User: The target is a KTSC domain-containing protein from Comamonadaceae, and the binder is an antibody Fv, a paired VH and VL.
Target sequence: MHYDKSLHRDHVKSEAVRSIGYDEREWVLQVRFNNGKLYNYFRVPPHEFHALRGAESIGAYLNREIKPYYEYEEAETEASGG
Starting design, VH then VL: VH: EVQLVESGGGLIQPGGSLRLSCVVSGFTISNSFMSWIRQAPGKGLEWVSVIFAGGGTFYADSVKGRFTISRDSSQNTLYLQMNSLRAEDTAVYYCARLSRKKAAWGQGTLVTVSS VL: DIQMTQSPSPLSASVGDRVTITCQASQDINSFLNWYQQKPGKAPKLLIHDASSLQAGVPSRFSGSGSGTDFTFTISSLQPEDIATYYCQQRGPKSRTFGGGTKVEIK

Structure prediction before any mutation:
């Protein structure tokens, strides 16, 4: 899997996650972590993204519902956080 | 060269248990999405279970609660623990690596559940 | 589970005929659908990935199209070696369900 786009990402309130973005056409979830790393999660359906966005703890949801179940890759780090 | 070799099939009575093994070579099982697929004699392919590279698992509704997929990365081996077996579980069971662009299948191992 | 409804099954056609097989998913799977060919006594062979992308070495008479819930597999001119059972498989979120299969036979 490889995904080269830099998505618009919304900042979130989380100890681990800085921002999340979503490509509705390709079903790609893009997550910027507070440590500066950027990850793409593949084949994430829209309803899963909406559940993540609405979760009480985005970091907990990501660890429980996303990371174990979706293909992912680390994206190239952008020069500035988003 | 990618190879997948299933074993552990056999004849078992309803309600019994059986564990299938799939020894893999040519790739690292812990970095892969691994599946069990079955095919009843004369019937179509039925997905049974998947274990994701990240460790998450999913099961077909027909086996949920009875079957457990697992792996042993040190032995590069995939497992399927089958409990509470039923006649309708009779099938050839395939171990498979079904990635986006590639598919690799084992030869299959026959499980027969009969009283 | 995402159900895959595949039709027709079975299918009889003559050599040279255009053969069309359809799959319908019970929910949106984007384009995450593969087509397999299985001949008797053999493991399935992947022909098409991501709905329309042909695998290397697969003859160009095979093609696929569709997205969302409705998908089509076509053999433009049926050859004797194409006698097989064809399966769609969704590779969307989490599960990996197959369609029921279409056995293609020569009249």
């Amino acid at each position: 899997m490889h995904y080269d786009k830099s998505l618009h990402r919304d900042h979130v309130k989380s100890e681990a996650v800085r921002s999340i973005g979503y490509d509705e056409r390709e079903w790609v979830l893009q997550v910027r972590f507070n440590n500066g790393k950027l990850y793409n999660y593949f084949r994430v359906p829209p309803h899963e993204f909406h559940a993540l966005r609405g979760a009480e703890s985005i970091g907990a949801y990501l660890n429980r519902e996303i990371k174990p179940y979706y293909e992912y890759e680390e994206a190239e780090t952008e020069a500035s956080g988003g | 060269e990618v190879q997948l070799v299933e074993s552990g099939g056999g004849l078992i009575q309803p309600g019994g248990s059986l564990r299938l093994s799939c020894v893999v070579s040519g790739f690292t099982i812990s970095n892969s999405f691994m599946s069990w697929i079955r095919q009843a004699p004369g019937k179509g392919l039925e997905w049974v279970s998947v274990i994701f590279a990240g460790g998450g698992t999913f099961y077909a509704d027909s086996v949920k609660g009875r079957f457990t997929i697992s792996r042993d990365s040190s032995q590069n081996t995939l497992y399927l623990q089958m409990n509470s077996l039923r006649a309708e579980d009779t099938a050839v069971y395939y171990c498979a690596r079904l990635s986006r662009k590639k598919a690799a299948w084992g030869q299959g191992t026959l499980v027969t559940v009969s009283s | 589970d995402i159900q895959m409804t595949q039709s027709p099954s079975p299918l009889s056609a003559s050599v040279g005929d255009r053969v069309t097989i359809t799959c319908q998913a019970s929910q949106d799977i984007n384009s995450f659908l593969n087509w397999y060919q299985q001949k008797p006594g053999k493991a399935p062979k992947l022909l098409i990935h991501d709905a329309s992308s042909l695998q290397a070495g697969v003859p160009s008479r095979f093609s696929g199209s569709g997205s969302g819930t409705d998908f089509t597999f076509t053999i433009s001119s049926l050859q004797p070696e194409d006698i097989a059972t064809y399966y769609c498989q969704q590779r969307g979120p989490k599960s990996r369900t197959f369609g029921g299969g279409t056995k293609v036979e020569i009249k």
Where on the target does this design sit?

Expert: It sits on a mixed aromatic and charged surface. The heavy chain covers target Y69 with H:F52 and H:F58, while H:G56 pairs backbone to backbone with target P68. The light chain covers target W27 with L:D28, L:N30 and L:F32, and L:K94 reaches target E48. Target R43 lies close to the light chain, and target E71 is within reach of both chains. Residues are counted sequentially along each chain. All structures and rankings discussed here are computed predictions, and none has been confirmed by experiment.

User: The first step tries L:N30K, in CDR-L1. What does it do?

Expert: It ranks far worse, so the template stays as it is. In the template, the N30 side chain hydrogen-bonds to the backbone of target R25 and rests against target W27. With K30 the predicted complex is too uncertain for new contacts to be read. A likely reason is that lysine is larger than asparagine and brings a positive charge close to target R25.

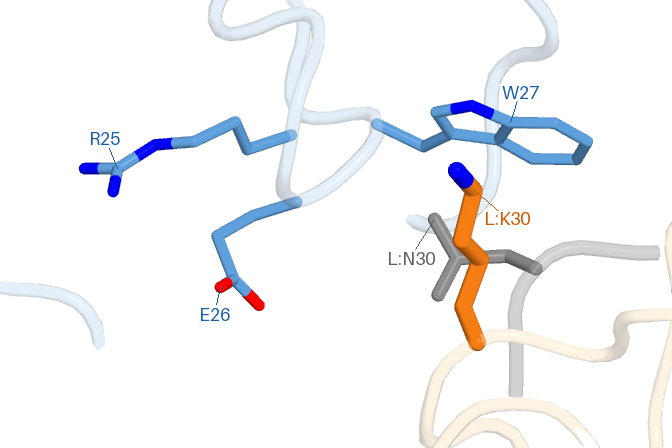
L:N30K beside target R25, E26 and W27, with the old side chain in gray, the new one in orange and target residues in blue. Only one of the repeated predictions is pictured each time, with dashes for its possible hydrogen bonds; a bond that most other predictions lack is treated as absent in the text.

User: Next is H:G55V, in CDR-H2. How does that fare?

Expert: This one ranks worse and is not kept. G55 only grazes target P68, and V55 has no lasting contact at all. The larger change is next door, where H:G56 loses its backbone hydrogen bond with P68. L:K94 also leaves target Y70, although L:P93 now touches it. Perhaps valine's added bulk disturbs a loop that glycine lets run close to the target.

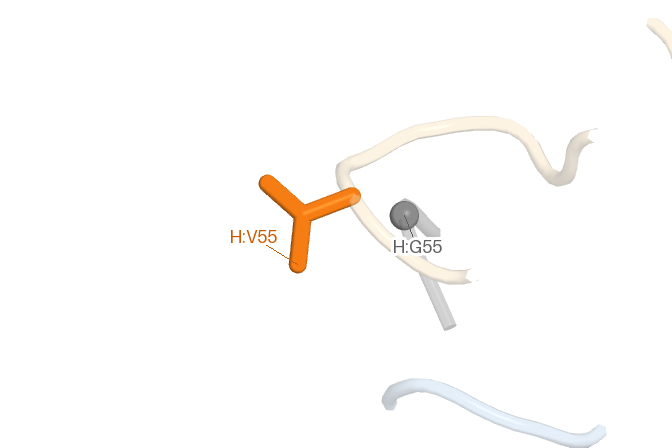
H:G55V, with no target residue close enough to be drawn.

User: What about the neighbouring position, with H:G54I?

Expert: It ranks about the same, and the template is unchanged. G54 makes only slight contact with target K67 and P68, whereas I54 lies firmly against both. The extra greasy surface brings no predicted benefit, possibly because this edge of the site is partly polar.

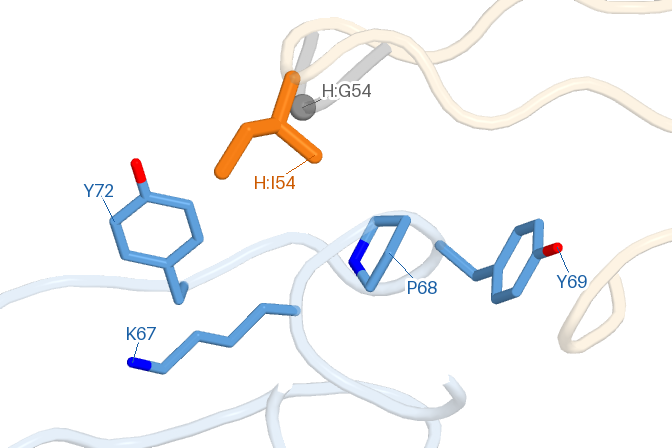
H:G54I near target K67, P68, Y69 and Y72.

User: The next step joins two mutations, H:F52W + L:F32L. One is in CDR-H2, the other in CDR-L1. What happens?

Expert: The pair ranks far worse and is dropped. In the template, H:F52 covers target Y69, and L:F32 touches target W27 and R43. Neither new side chain can be placed with confidence, so the contacts don't explain the drop. Nor can this step say which mutation is responsible.

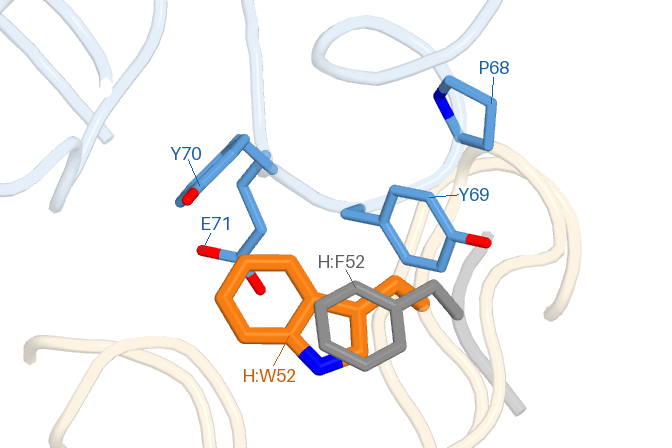
H:F52W near target P68, Y69, Y70 and E71.

User: Back to CDR-L1, now with L:N30F. Does an aromatic ring suit this position?

Expert: Not according to the predictions: it ranks far worse, and N30 stays. As with K30, the model gives no trustworthy placement for the new residue. Phenylalanine is also larger than asparagine, and its side chain cannot replace the hydrogen bond to the backbone of target R25, which probably matters despite W27 being close by.

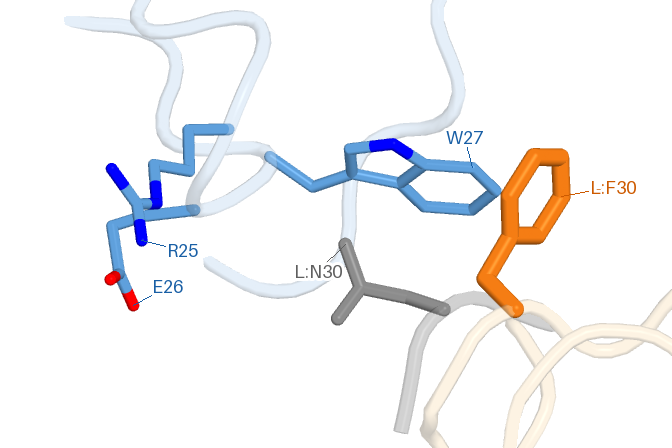
L:N30F beside target R25, E26 and W27.

User: Now CDR-L3, with L:G92L. What changes?

Expert: The mutation ranks better and is carried forward into the template. G92 has only a glancing contact with target R43, while the new leucine lies against target W27. Around it, L:P93 now touches target R43 and Y70, and the side chain of L:K94 gains a hydrogen bond to the backbone of target E65. The likely benefit is a greasy side chain placed on an aromatic one.

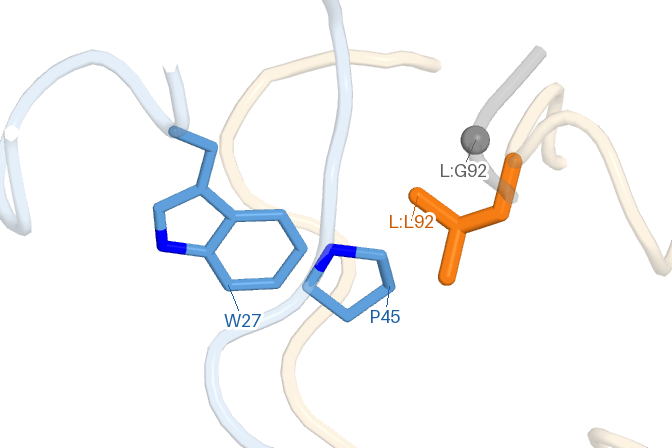
L:G92L near target W27 and P45.

User: With L:L92 in the template, the next step is H:G54P + H:R100L, in CDR-H2 and CDR-H3. How does it rank?

Expert: About the same, so neither mutation is kept. P54 makes fuller contact with target K67, P68 and Y72 than G54 does. L100 settles against target M1, R43 and E71, where R100 only brushes M1 and E71. More contact is not matched by a better ranking. Leucine does give up arginine's charge near the acidic E71, which may offset some of the gain, but the two effects cannot be separated here.

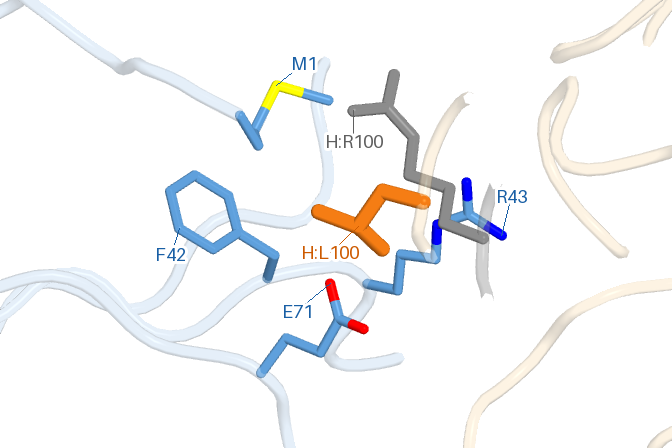
H:R100L near target M1, F42, R43 and E71.

User: What if the lysine in CDR-L3 is replaced, with L:K94P?

Expert: That ranks worse, and K94 remains. In the template, K94 forms salt bridges with target E48 and E65, hydrogen-bonds through its side chain to the backbone of E65, and lies along target Y69 and Y70. P94 holds none of these contacts. The simplest inference is that an uncharged proline cannot answer two acidic residues.

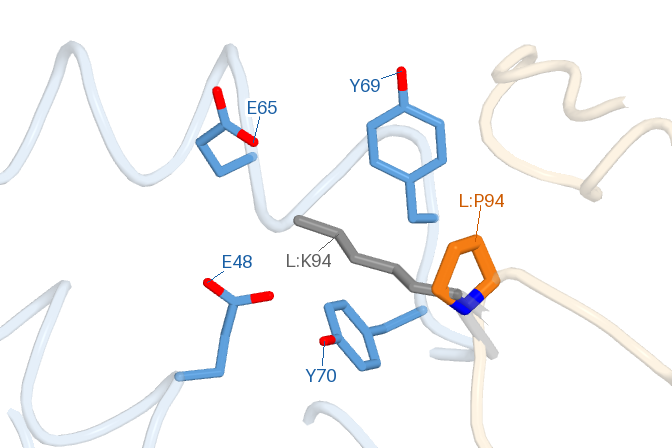
L:K94P near target E48, E65, Y69 and Y70.

User: Next comes H:G54S + L:F32E. Could a negative charge in CDR-L1 make use of target R43?

Expert: E32 does form a salt bridge with R43, yet the pair ranks far worse and is rejected. E32 loses F32's contact with target W27. Elsewhere, L:N30 loses its hydrogen bond to the backbone of R25, H:F33 leaves target E71, and H:R100 comes close to the like-charged R43. On the heavy chain, S54 gains a side-chain hydrogen bond to the backbone of P68. A charged group is probably a poor substitute for a ring beside W27, though this step does not isolate F32E.

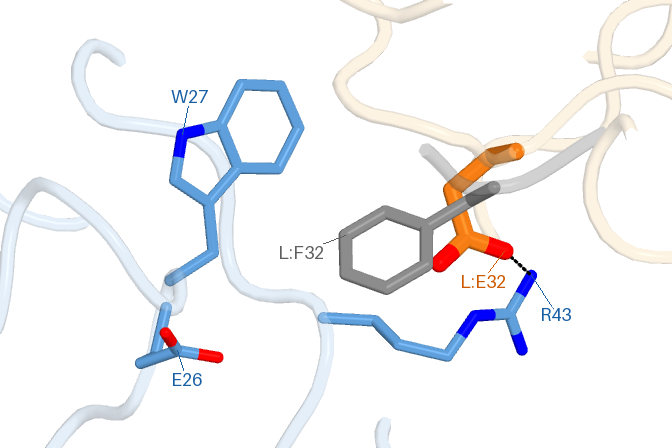
L:F32E near target E26, W27 and R43.

User: And L:F32L by itself?

Expert: Alone, it ranks worse, and F32 stays. The leucine still touches both target W27 and R43, so the loss is not one of simple contact. Around it, L:R91 loses its backbone hydrogen bond to R43 and H:R100 moves near that like charge, while L:D50 gains a salt bridge with R43. Leucine is greasy but has no aromatic ring, which may be what W27 and R43 favor here.

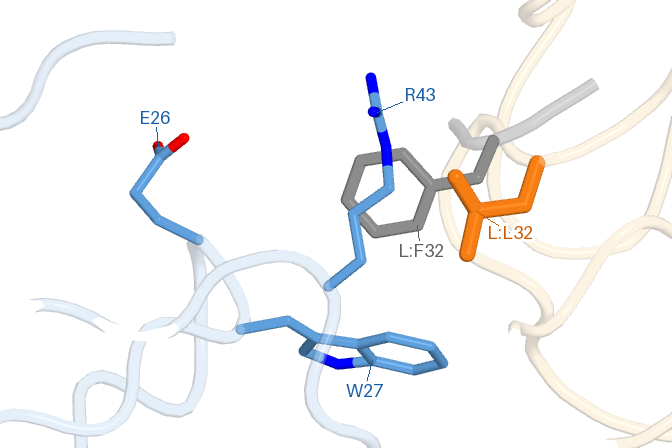
L:F32L near target E26, W27 and R43.

User: What does L:R91G do, also in CDR-L3?

Expert: It ranks better and joins L:L92 in the template. R91 hydrogen-bonds to target R43 through its backbone while holding its positive side chain near R43's own positive charge. G91 keeps the backbone bond and removes the side chain. H:R100 then touches target F42 and forms backbone hydrogen bonds to R43 and E71. Relief of the repulsion between like charges is the probable reason.

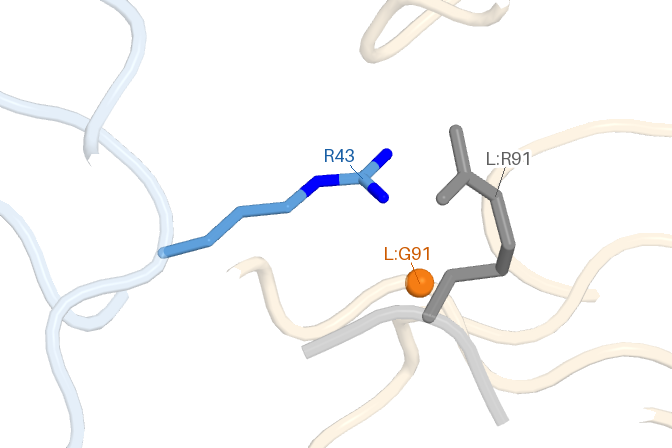
L:R91G near target R43.

User: The next step pairs H:T57I + H:A103I, in CDR-H2 and CDR-H3. What is the result?

Expert: The pair ranks better, and both mutations enter the template. The direct contacts explain little: I57 merely skims target Y69, and I103, like A103 before it, has no stable contact with the target. Nearby, H:K101 gains a salt bridge with target E73, while H:R100 loses its backbone bond to R43. The new salt bridge may contribute, but the credit cannot be divided between the two isoleucines.

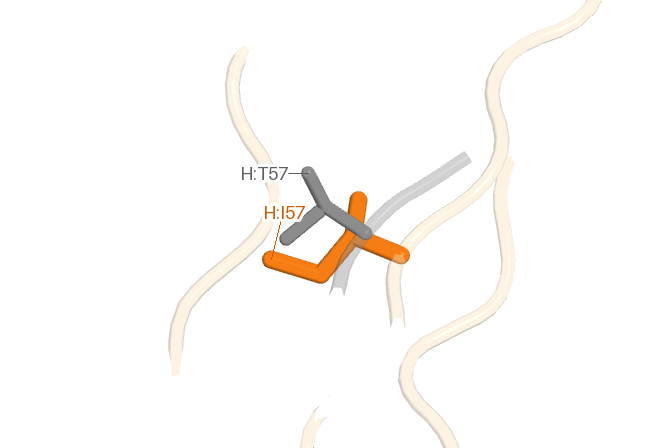
H:T57I, with no target residue close enough to be drawn.

User: Does a lysine help in CDR-L1 next to N30, with L:S31K?

Expert: It ranks level with the template and is not adopted. S31 has no stable partner, whereas K31 forms a salt bridge with target E26, and the H:R100 backbone bond to R43 returns. One possible reason for the lack of gain is that exposed charges must give up water to pair, which can cancel much of the benefit.

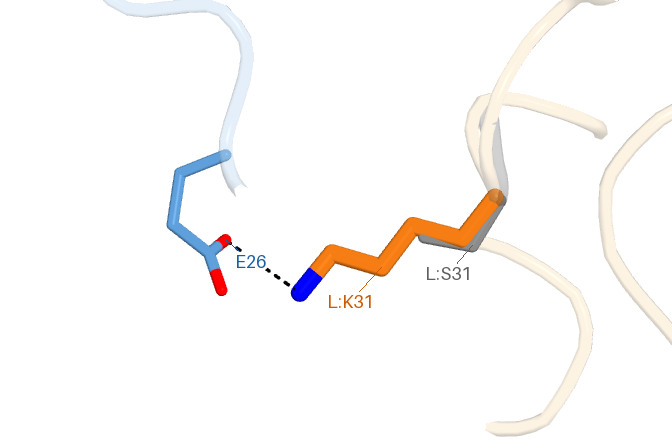
L:S31K near target E26.

User: How much does the ring of H:F52 matter? Consider H:F52A.

Expert: Rather little by this prediction: A52 ranks about the same, and F52 is retained. The small alanine still touches target Y69, though L:K94 loses both its salt bridge and its hydrogen bond with E65. Other aromatic residues nearby, such as H:F58, may be enough to cover Y69.

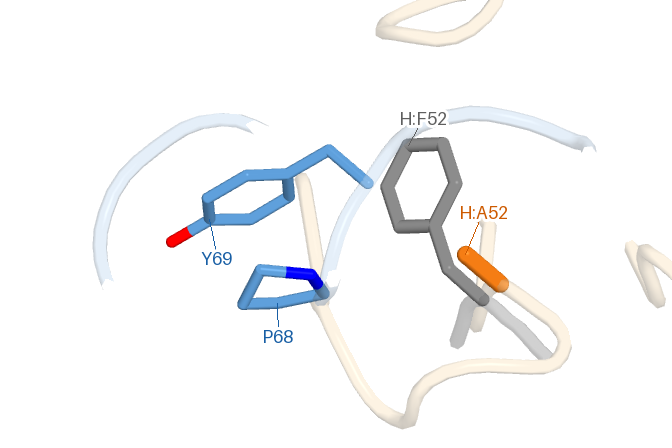
H:F52A near target P68 and Y69.

User: In CDR-H3, what does H:S99N bring?

Expert: No clear change in rank, so S99 stays. S99 lightly touches target E71, while N99 hydrogen-bonds to it and sits more fully against it. In exchange, H:K101 loses its salt bridge with E73. One polar contact gained for one lost is a plausible account of the even result.

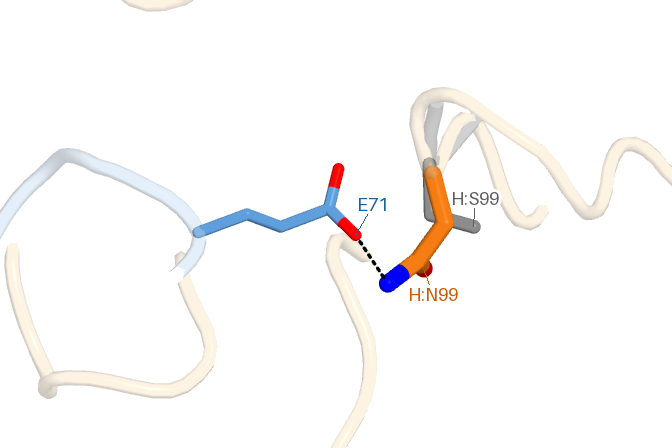
H:S99N near target E71.

User: And the combination H:S99N + L:K94P?

Expert: It also ranks about the same, and the template stands. N99 again bonds to E71, while P94 abandons the contacts K94 makes with E48, E65, Y69 and Y70. H:F33 also leaves Y69 and E71. K94P ranks worse alone in an earlier template, yet no such penalty appears here. The contacts don't explain why.

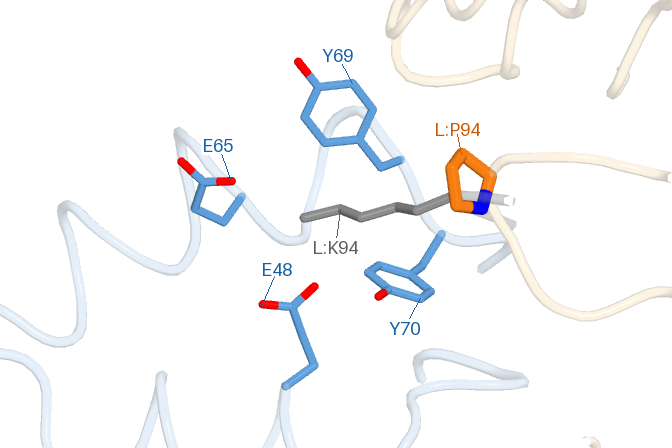
L:K94P near target E48, E65, Y69 and Y70.

User: Which design is the overall best, then?

Expert: It is the starting design with L:G92L, L:R91G, H:T57I and H:A103I, and it ranks far better than the start.
Best design, VH then VL: VH: EVQLVESGGGLIQPGGSLRLSCVVSGFTISNSFMSWIRQAPGKGLEWVSVIFAGGGIFYADSVKGRFTISRDSSQNTLYLQMNSLRAEDTAVYYCARLSRKKIAWGQGTLVTVSS VL: DIQMTQSPSPLSASVGDRVTITCQASQDINSFLNWYQQKPGKAPKLLIHDASSLQAGVPSRFSGSGSGTDFTFTISSLQPEDIATYYCQQGLPKSRTFGGGTKVEIK
Its interface is predicted with confidence. On the light chain, D28, N30, F32 and the new leucine at position 92 all touch target W27, and L:D50 forms a salt bridge with R43. On the heavy chain, F33, F52 and F58 cover Y69, while R100 and K101 form salt bridges with E73.

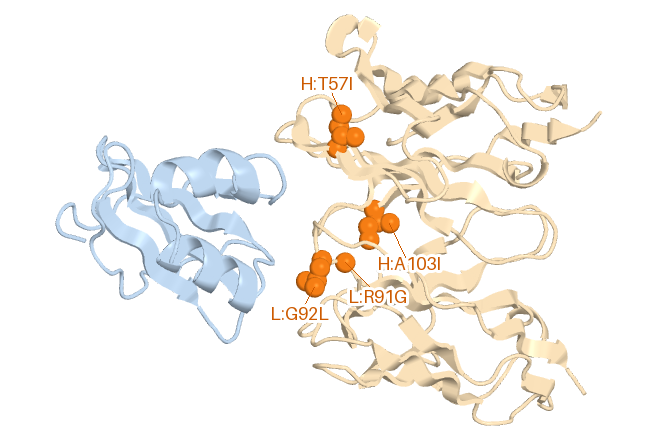
The whole complex, target in pale blue and binder in pale orange, with the side chains changed from the start shown as orange spheres.

User: What does this target want from a binder?

Expert: The predictions favor a light chain shaped around W27 and R43. Light-chain position 30 wants asparagine, small and able to hydrogen-bond to the backbone of R25; lysine and phenylalanine both rank far worse. Position 32 wants an aromatic ring, since leucine alone ranks worse and glutamate fails in a pair. Position 92 suits a greasy leucine against W27. At position 91, glycine keeps the backbone bond to R43 without adding a positive charge, which is best avoided there.

Position 94 of the light chain favors lysine, facing E48 and E65, but with some doubt: proline ranks worse in one template and costs nothing visible in another alongside H:S99N.

On the heavy chain, keep H:G55, where valine ranks worse and the neighbouring bond to P68 is lost. H:G54 is more forgiving, as isoleucine there ranks level. H:F52 can give way to alanine, while tryptophan appears only in a failed pair. The isoleucines H:I57 and H:I103 help together, with their separate shares unknown. The basic H:R100 and H:K101 suit the acidic E71 and E73, although H:R100L, paired with H:G54P, ranks level.

Finally, extra contacts are not a goal in themselves. L:S31K and H:S99N each add a polar or charged partner without ranking better. Whether any of these designs binds remains a question for experiment.